Side-chain replacements in an antibody Fv designed against AllS

The target was the HTH-type transcriptional activator AllS from Enterobacteriaceae.

Target sequence: MHKTTLEQWSLLEKVVEAGSFAKAAELTNRSQSSVSYNLSLLQERIGVALLVAEGRRAVLTPAGGAAAEPR

Starting Fv, numbered sequentially along each chain: VH: EVQLLESGGGLVQPGGSLRLSCAASGFTFSSYSMSWVRQAPGKGLEWVSSIDDDGSSTYYADSVKGRFTISRDNSKNTLYLQMNSLRAEDTAVYYCARVEDSFGLLDLFIDVWGQGTTVTVSS VL: QAVLTQPASLSASPGASASLTCTLRSGFDVGENPIYWYQQKPGSPPQYLLRYGSDEIKQQGSGVPSRFSGSKDASANAGILLISGLQSEDEADYYCMINDDDRFVFGGGTKLTVL

A model of the two together, with the target as the first chain:
């Protein structure tokens, strides 16, 4: 229904690689709040959660694991 | 009913100290980050400090760093603000605030406010 | 330079609409920051009204009437609080806020007078 952007998917990749929202923010020159908001928007647009926060760590959901895997 | 009740305000001389308390009820206190926000007479809102749910991370506005210490006792459902080296510009109403997580991805905001306690720093 | 700028005052008639702006400083992008809105009546603490990130990512505070709504004007780099069908009890101070890396940043507030 709603359009996702390549930048939002790239942000997901960065969070997965870094293991935290804060580190991904650093790597992408964004505030942590901007990273979190854009990933919230991505998840809302696809209708499924891809990540959750456990403390300060970013943890993939099963759907997030499938979306992040190579073809 | 979610309630936040601040206490410990009063009149103090410059250079003095006060300790504010905030008694929380009506929710699982240990599951929420908490903040202090102040408002000088006739002025706007100024964030002062925040503390995460287990107390392991604390954050301060530049104007209070080194002088104020936020802490919490989850066994007593109480938030604290130790204020040292007080200055006239610290005169304000101090609000205890509950921090909620928008969408569970650490996009934090204030959803519940206490009634405030007044701190006056004057000679 | 203030991070968030709000006009100091605004007046509007009962039954009309009021549009309260919250402009982000250069270096902040309204498209990247959800805007949070708070109402404060004289002698009372602030109350959470609503959050607006986009039409997909927004939330009305508990008990807040639907005549309060949020939007953004990307060309002005601003968040907007719209209050339609103004009532006398809407007379209050209104603050916007953003979360900037675990620091909450408030605008200076707008005093809304309902005449």
């Amino acid at each position: 229904m709603h359009k996702t952007t390549l930048e939002q998917w790239s942000l997901l990749e960065k969070v997965v690689e870094a293991g935290s929202f804060a580190k991904a923010a650093e790597l992408t020159n964004r505030s942590q709040s901007s990273v979190s908001y854009n990933l919230s928007l991505l998840q809302e647009r696809i209708g499924v959660a891809l990540l959750v926060a456990e403390g300060r760590r970013a943890v993939l959901t099963p759907a997030g694991g499938a979306a992040a895997e190579p073809r | 009913e979610v309630q936040l009740l601040e206490s410990g305000g009063g009149l103090v001389q410059p250079g003095g100290s006060l300790r504010l308390s905030c008694a929380a009820s009506g929710f699982t206190f240990s599951s929420y980050s908490m903040s202090w926000v102040r408002q000088a007479p006739g002025k706007g809102l100024e964030w002062v400090s925040s503390i995460d749910d287990d107390g392991s991370s604390t954050y301060y506005a530049d104007s209070v760093k080194g002088r104020f210490t936020i802490s919490r006792d989850n066994s007593k459902n109480t938030l604290y603000l130790q204020m040292n080296s007080l200055r006239a510009e610290d005169t304000a109403v101090y609000y205890c605030a509950r921090v909620e997580d928008s969408f569970g991805l650490l996009d934090l905001f204030i959803d519940v406010w206490g009634q405030g306690t007044t701190v006056t720093v004057s000679s | 330079q203030a991070v968030l700028t709000q006009p100091a005052s605004l007046s509007a008639s009962p039954g009309a609409s009021a549009s309260l702006t919250c402009t982000l400083r250069s270096g902040f992008d309204v498209g990247e920051n959800p805007i949070y809105w708070y109402q404060q009546k004289p002698g009372s603490p602030p109350q959470y009204l609503l959050r607006y990130g986009s039409d997909e990512i927004k939330q009305q505070g508990s008990g807040v009437p639907s005549r309060f709504s949020g939007s953004k004007d990307a060309s002005a780099n601003a968040g907007i609080l719209l209050i339609s069908g103004l009532q006398s009890e809407d007379e209050a101070d209104y603050y916007c806020m953003i979360n900037d890396d675990d620091r909450f940043v408030f605008g200076g507030g707008t005093k809304l007078t309902v005449l």

Every structure and binding effect described here was computed rather than measured.

The first variant combined heavy-chain p.Leu106Trp with light-chain p.Glu32Gln and ranked worse than the starting design, which served as the baseline. Heavy-chain Leu106, in CDR-H3, had rested against target Phe21, Ala53 and Arg56. Light-chain Glu32, in CDR-L1, had formed a salt bridge with target Arg30 and hydrogen bonds with Ser34 and Asn38. The variant could not be placed reliably, but tryptophan's bulk and glutamine's lack of charge were both plausible causes.

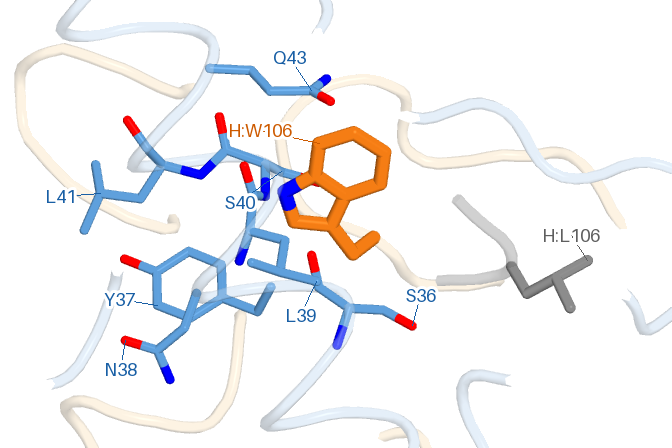
Heavy-chain p.Leu106Trp is overlaid on the baseline pose near target Ser36 to Leu41 and Gln43, with the old side chain gray, the new one orange and the target blue. These views use one predicted model apiece and draw its polar contacts as dashes; only those that persist from model to model count as bonds in the text.

Predicted binding was weaker with light-chain p.Glu32Ile and p.Asp101Thr. Light-chain Asp101, in CDR-L3, had touched target Ser31 and hydrogen-bonded to the backbone of target Gln32. The new contacts were uncertain. Threonine might not have kept that bond, and isoleucine could offer none of the glutamate's polar interactions.

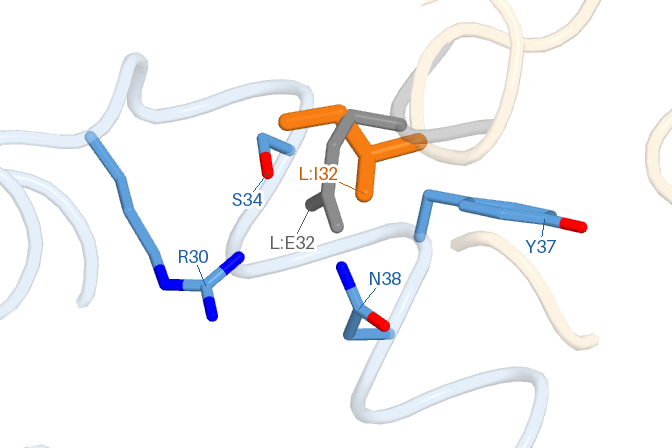
Light-chain p.Glu32Ile is overlaid on the baseline pose beside target Arg30, Ser34, Tyr37 and Asn38.

In CDR-L2, light-chain p.Ser54Asp with p.Glu56Leu gave a predicted loss. The serine had only grazed target Tyr37 and Leu41, while the glutamate had leaned on target Leu41 and paired with Arg45. No dependable pose emerged. Removing the salt bridge or putting a charge near hydrophobic target side chains could each have been costly.

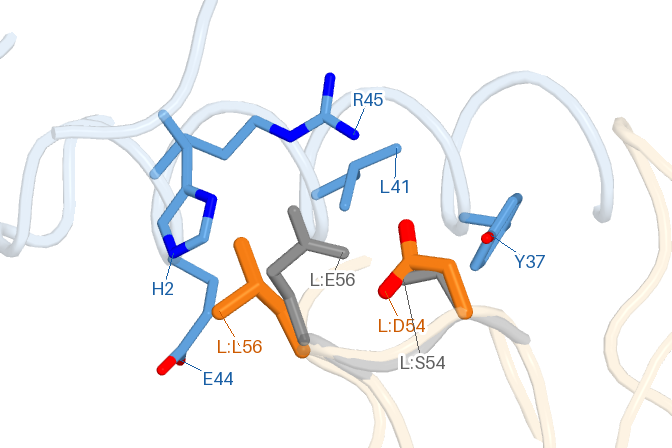
Light-chain p.Ser54Asp and p.Glu56Leu are overlaid on the baseline pose near target Tyr37, Leu41 and Arg45.

Heavy-chain p.Leu106Thr, made alone, was predicted to be damaging. Its pose was unresolved, but threonine is shorter and more polar than leucine and probably covered target Phe21 and Ala53 less well.

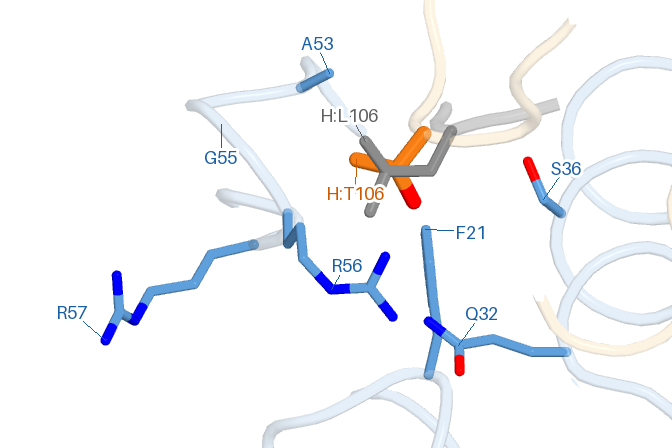
Heavy-chain p.Leu106Thr is shown with target Phe21, Ala53 and Arg56.

A variant carrying heavy-chain p.Ser57Trp and p.Leu105Ile plus light-chain p.Glu56Val ranked worse. Heavy-chain Leu105 had nestled among target Phe21, Leu39, Ser40 and Leu51, with its backbone bonded to target Ser36, whereas heavy-chain Ser57 had scarcely reached target Arg56. Isoleucine branches closer to the backbone than leucine and may have fitted that site poorly. Without a reliable model, the added tryptophan and the missing glutamate charge were equally suspect.

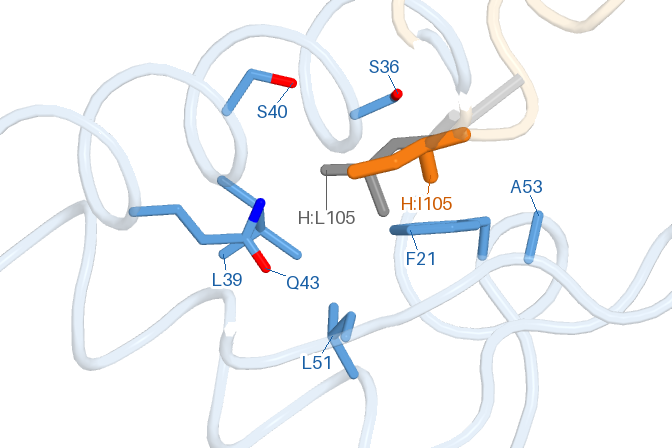
Heavy-chain p.Leu105Ile is shown among target Phe21, Leu39, Ser40 and Leu51.

With light-chain p.Glu32Tyr and p.Asp101Tyr, predicted affinity fell. Two acids facing the polar stretch around target Arg30 to Ser34 became large, neutral rings. Their placement was uncertain, though crowding or the lost charge could have explained the result.

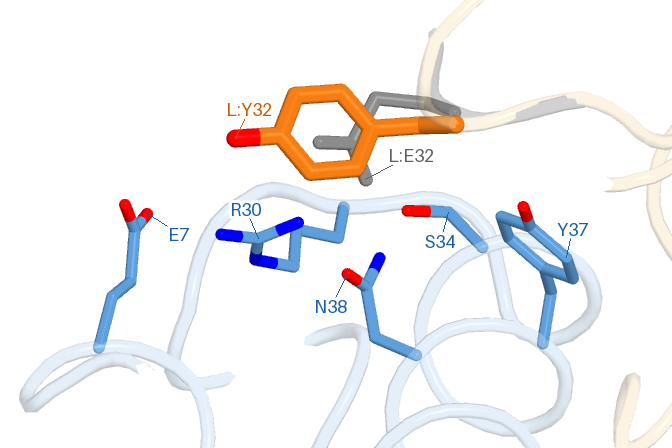
Light-chain p.Glu32Tyr is overlaid on the baseline pose near target Arg30, Ser34 and Asn38.

Heavy-chain p.Leu106Gly brought a predicted loss, with no trustworthy pose. Glycine removed the side chain that had covered target Phe21 and may also have loosened the loop. Together with the threonine result, this suggested that the position needed some hydrophobic bulk.

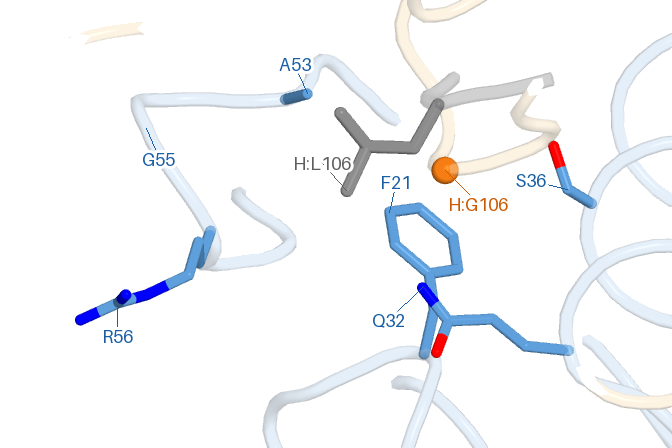
Heavy-chain p.Leu106Gly is shown with target Phe21, Ala53 and Arg56.

Heavy-chain p.Asp107Leu ranked far better and became the baseline. The aspartate, in CDR-H3, had made only glancing contact with target Ser36 and Tyr37. Leucine settled against Ser33, Ser36 and Tyr37 on that target helix, and heavy-chain Gly104 gained a backbone-to-backbone hydrogen bond with target Ala53. Burying a carboxylate without a partner is costly because it must shed water. A nonpolar side chain of similar shape probably avoided that cost while fitting the helix more closely.

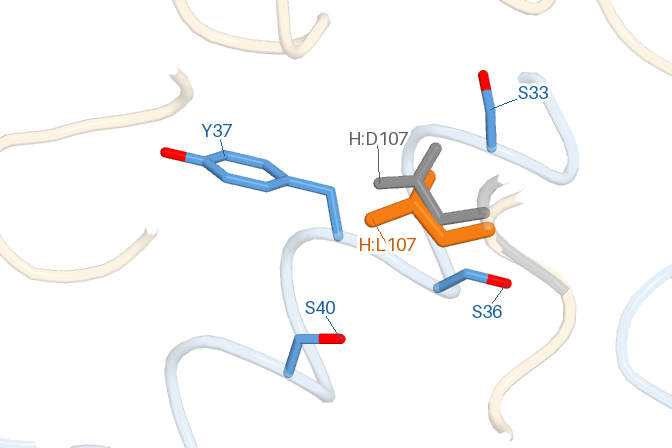
Heavy-chain p.Asp107Leu is shown beside target Ser33, Ser36, Tyr37 and Ser40.

Against this baseline, light-chain p.Glu56Tyr weakened predicted binding. The glutamate had contacted target His2, Leu41 and Arg45, forming a salt bridge with the arginine. Tyrosine instead lay against target Met1, His2 and Glu44 and hydrogen-bonded to the Met1 backbone, while heavy-chain Leu106 picked up contact with target Gln32. The new contacts apparently did not repay the loss of those with target Leu41 and Arg45.

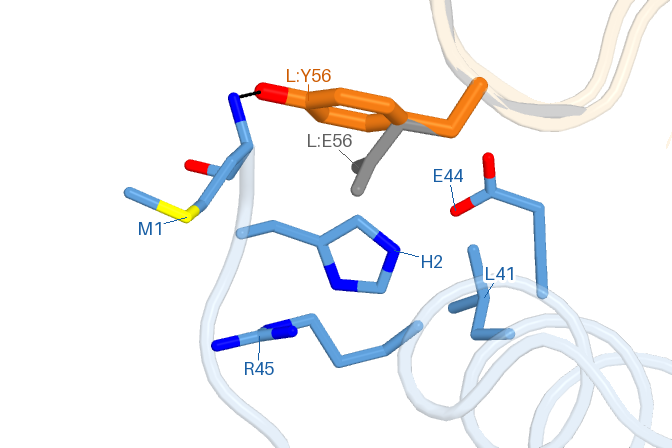
Light-chain p.Glu56Tyr is shown with target Met1, His2, Leu41, Glu44 and Arg45.

Pairing heavy-chain p.Gly104Leu with light-chain p.Glu56Tyr produced a large predicted loss, and the complex could not be modelled with confidence. Because the tyrosine alone had cost less, the leucine probably added to the damage. Glycine allows backbone shapes and close approaches that other residues resist, and the bond from heavy-chain Gly104 to target Ala53 may have depended on this.

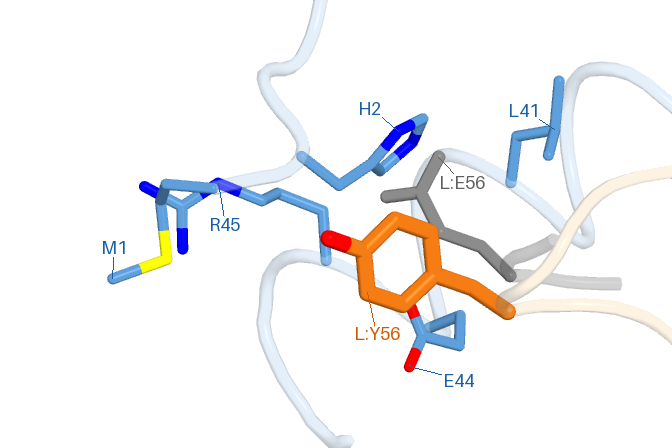
Light-chain p.Glu56Tyr is shown in the paired variant near target Met1, His2, Leu41, Glu44 and Arg45.

Light-chain p.Gly31Glu together with p.Glu56His ranked worse. Light-chain position 31 only brushed target Tyr37 both before and after. The histidine met target Glu44 but gave up the contacts with target His2, Leu41 and Arg45. The missing salt bridge was again a likely cause, although the two replacements were not separated.

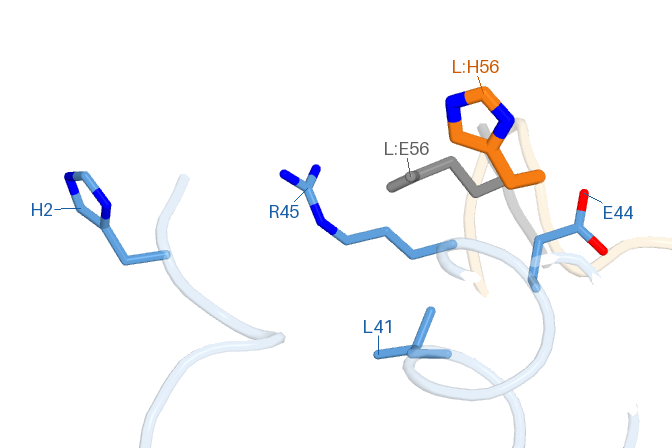
Light-chain p.Glu56His is shown with target His2, Leu41, Glu44 and Arg45.

When light-chain p.Glu32Ile was made alone, predicted affinity fell sharply. No credible pose was obtained, but a hydrocarbon side chain could neither pair with target Arg30 nor hydrogen-bond to target Ser34 and Asn38. An exchange of acid for hydrocarbon had helped at heavy-chain position 107. The likely difference was that this acid had polar partners to lose.

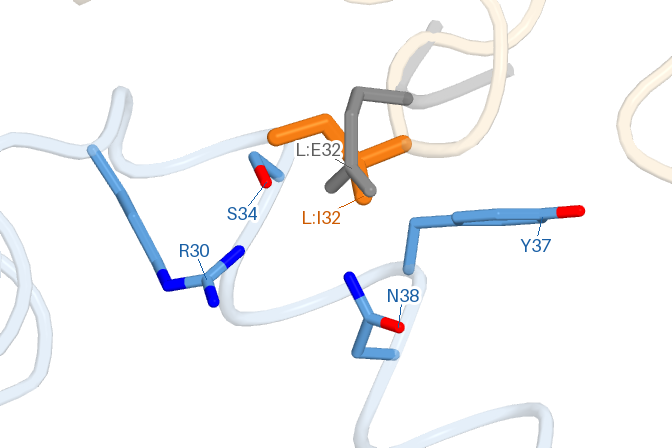
Light-chain p.Glu32Ile is shown beside target Arg30, Ser34, Tyr37 and Asn38.

Heavy-chain p.Leu106Phe with light-chain p.Ile57Leu gave a predicted gain, and both entered the baseline. The phenylalanine kept contact with target Phe21 and Arg56 and a backbone bond to target Gln32, while trading target Ala53 for Gly55. Light-chain Leu57, in CDR-L2, met target Tyr37, Ser40, Leu41 and Glu44, just as isoleucine had. Elsewhere, heavy-chain Leu105 reached target Val52, light-chain Asn99 gained a hydrogen bond to target Ser33, and heavy-chain Leu107 lost touch with target Ser36. Both replacements preserved hydrophobic character and may have refined the fit, but neither could be credited alone.

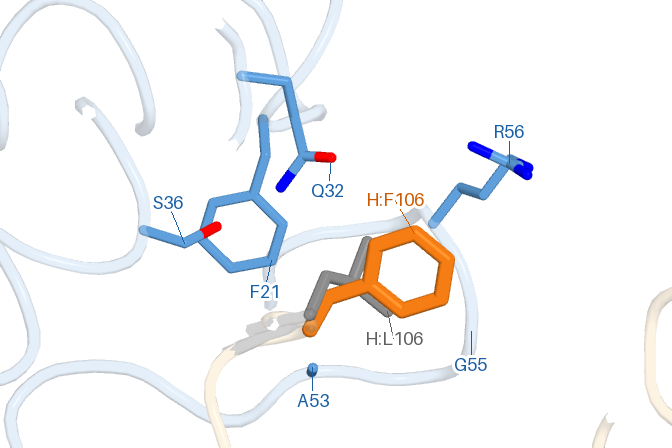
Heavy-chain p.Leu106Phe is shown with target Phe21, Gln32, Gly55 and Arg56.

The heavy-chain replacements p.Gly104Arg, p.Leu105Trp and p.Leu107Ile together ranked far worse. The glycine had lain lightly beside target Val52 and Ala53, heavy-chain Leu105 had filled the site around target Phe21, and heavy-chain Leu107 had covered target Ser33 and Tyr37. The new arrangement was uncertain, but enlarging two neighbors and reshaping a third residue may have kept CDR-H3 from seating.

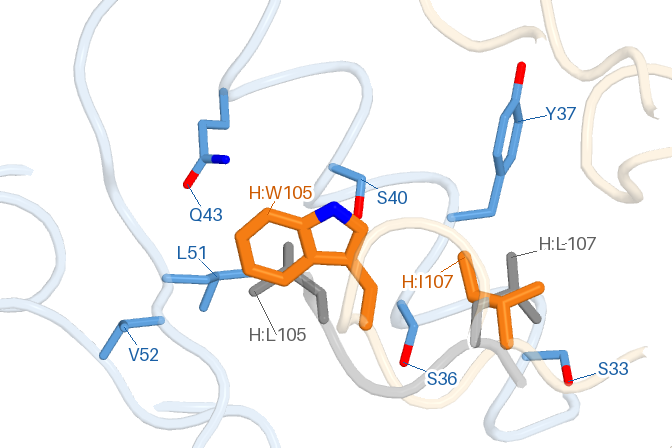
Heavy-chain p.Leu105Trp and p.Leu107Ile are shown near target Ser33, Tyr37, Ser40, Leu51 and Val52.

Light-chain p.Asn99Tyr was predicted to be tolerated, ranking about the same, and the baseline stayed unchanged. This CDR-L3 residue lost its side-chain hydrogen bond to target Ser33 but kept the one made by its backbone. Heavy-chain Phe106 and Leu107 gained contact with target Gln32 and Ser36, respectively, which may have offset the loss.

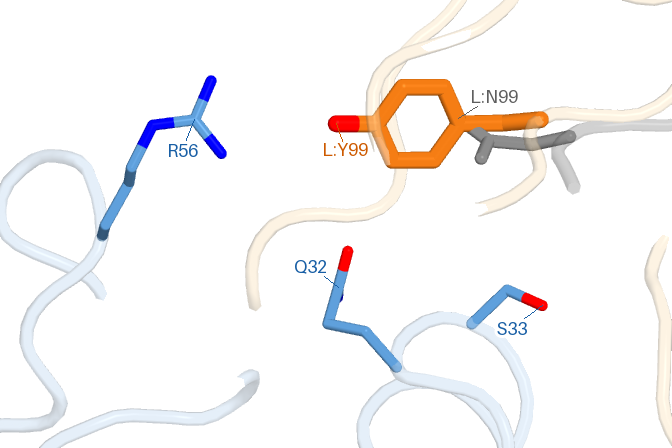
Light-chain p.Asn99Tyr is shown with target Gln32, Ser33 and Arg56.

With heavy-chain p.Leu105Thr and p.Leu107Gln, predicted binding was much weaker. The variant had no reliable placement. Both leucines had become polar residues, which presumably suited the surfaces of target Phe21, Leu39, Leu51 and Tyr37 poorly.

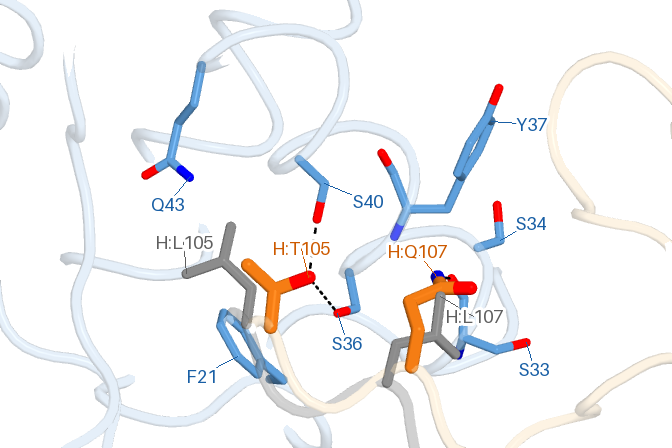
Heavy-chain p.Leu105Thr and p.Leu107Gln are shown near target Phe21, Ser33, Ser36, Tyr37 and Ser40.

Heavy-chain p.Leu107Val, combined with light-chain p.Ser54Thr and p.Glu56Ile, was predicted to be severely damaging. Valine may have been too short to reach target Ser33 and Tyr37, and isoleucine could not form the salt bridge to target Arg45. The serine had been only marginally in contact, but with the pose unresolved, no replacement could be singled out or cleared.

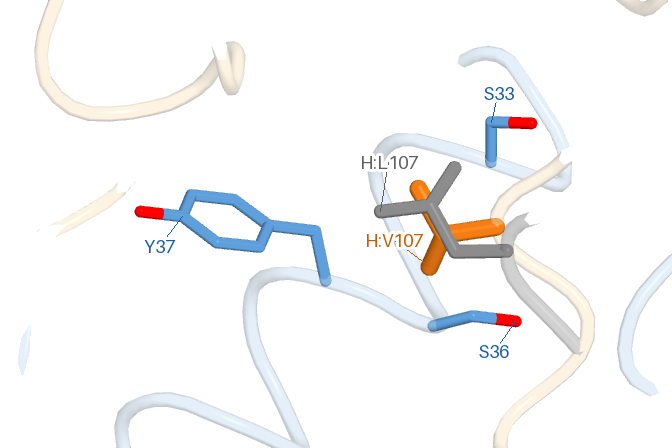
Heavy-chain p.Leu107Val is shown beside target Ser33, Ser36 and Tyr37.

For heavy-chain p.Phe103Tyr and p.Phe106Leu with light-chain p.Asn99Tyr, predicted affinity rose, and all three were kept. Heavy-chain Tyr103 rested on target Ser40 as phenylalanine had. The restored heavy-chain Leu106 retained contact with target Phe21 and Arg56, left Gly55, and now lay against Gln32 while keeping its backbone bond there. Light-chain Tyr99 again held target Ser33 through its backbone only. Heavy-chain Leu107 regained target Ser36, and light-chain Glu56 added close contact with target Arg45. These modest shifts did not clearly explain the gain or assign it to one replacement.

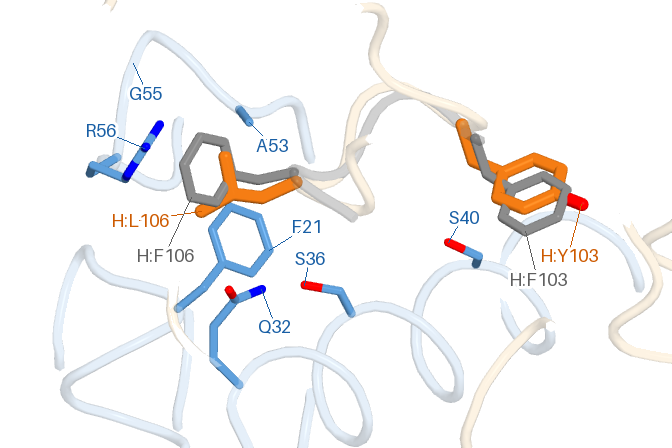
Heavy-chain p.Phe106Leu and p.Phe103Tyr are shown with target Phe21, Gln32, Ser40 and Arg56.

That variant was the best overall. It ranked far better than the start and had a confidently modelled interface. Its net changes were heavy-chain p.Phe103Tyr and p.Asp107Leu and light-chain p.Ile57Leu and p.Asn99Tyr.

Final sequence: VH: EVQLLESGGGLVQPGGSLRLSCAASGFTFSSYSMSWVRQAPGKGLEWVSSIDDDGSSTYYADSVKGRFTISRDNSKNTLYLQMNSLRAEDTAVYYCARVEDSYGLLLLFIDVWGQGTTVTVSS VL: QAVLTQPASLSASPGASASLTCTLRSGFDVGENPIYWYQQKPGSPPQYLLRYGSDELKQQGSGVPSRFSGSKDASANAGILLISGLQSEDEADYYCMIYDDDRFVFGGGTKLTVL

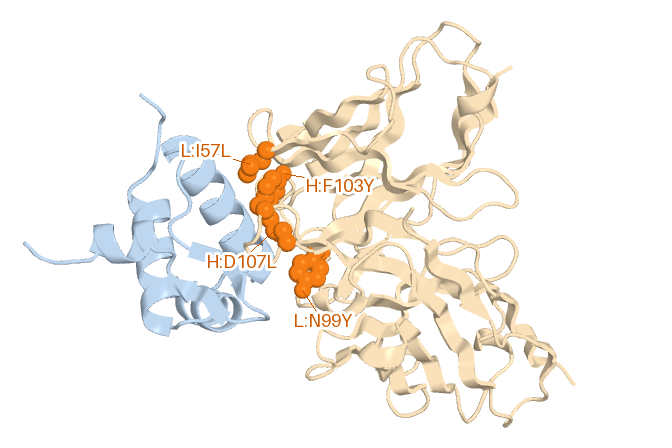
The whole final complex is shown with the target pale blue, the binder pale orange and the side chains that differ from the start as orange spheres.

The predictions favored a hydrophobic CDR-H3 supported by paired light-chain charges. In the heavy chain, that meant leucine at 105 among target Phe21, Leu39 and Leu51, leucine or phenylalanine at 106 against target Phe21 and Arg56, and leucine at 107 along target Ser33, Ser36 and Tyr37. Heavy-chain position 104 was best left as glycine, next to an aromatic residue at 103. In the light chain, the favored residues were Glu32 facing target Arg30, Glu56 facing target Arg45, and an aliphatic residue at 57 over target Tyr37 and Leu41, while position 99 accepted asparagine or tyrosine. Heavy-chain Tyr59 and light-chain Asp102 also held target Arg56 but were never varied. The changes to avoid were removing either light-chain glutamate, shortening the CDR-H3 leucines or making them polar, and probably adding bulk at heavy-chain positions 104 and 105.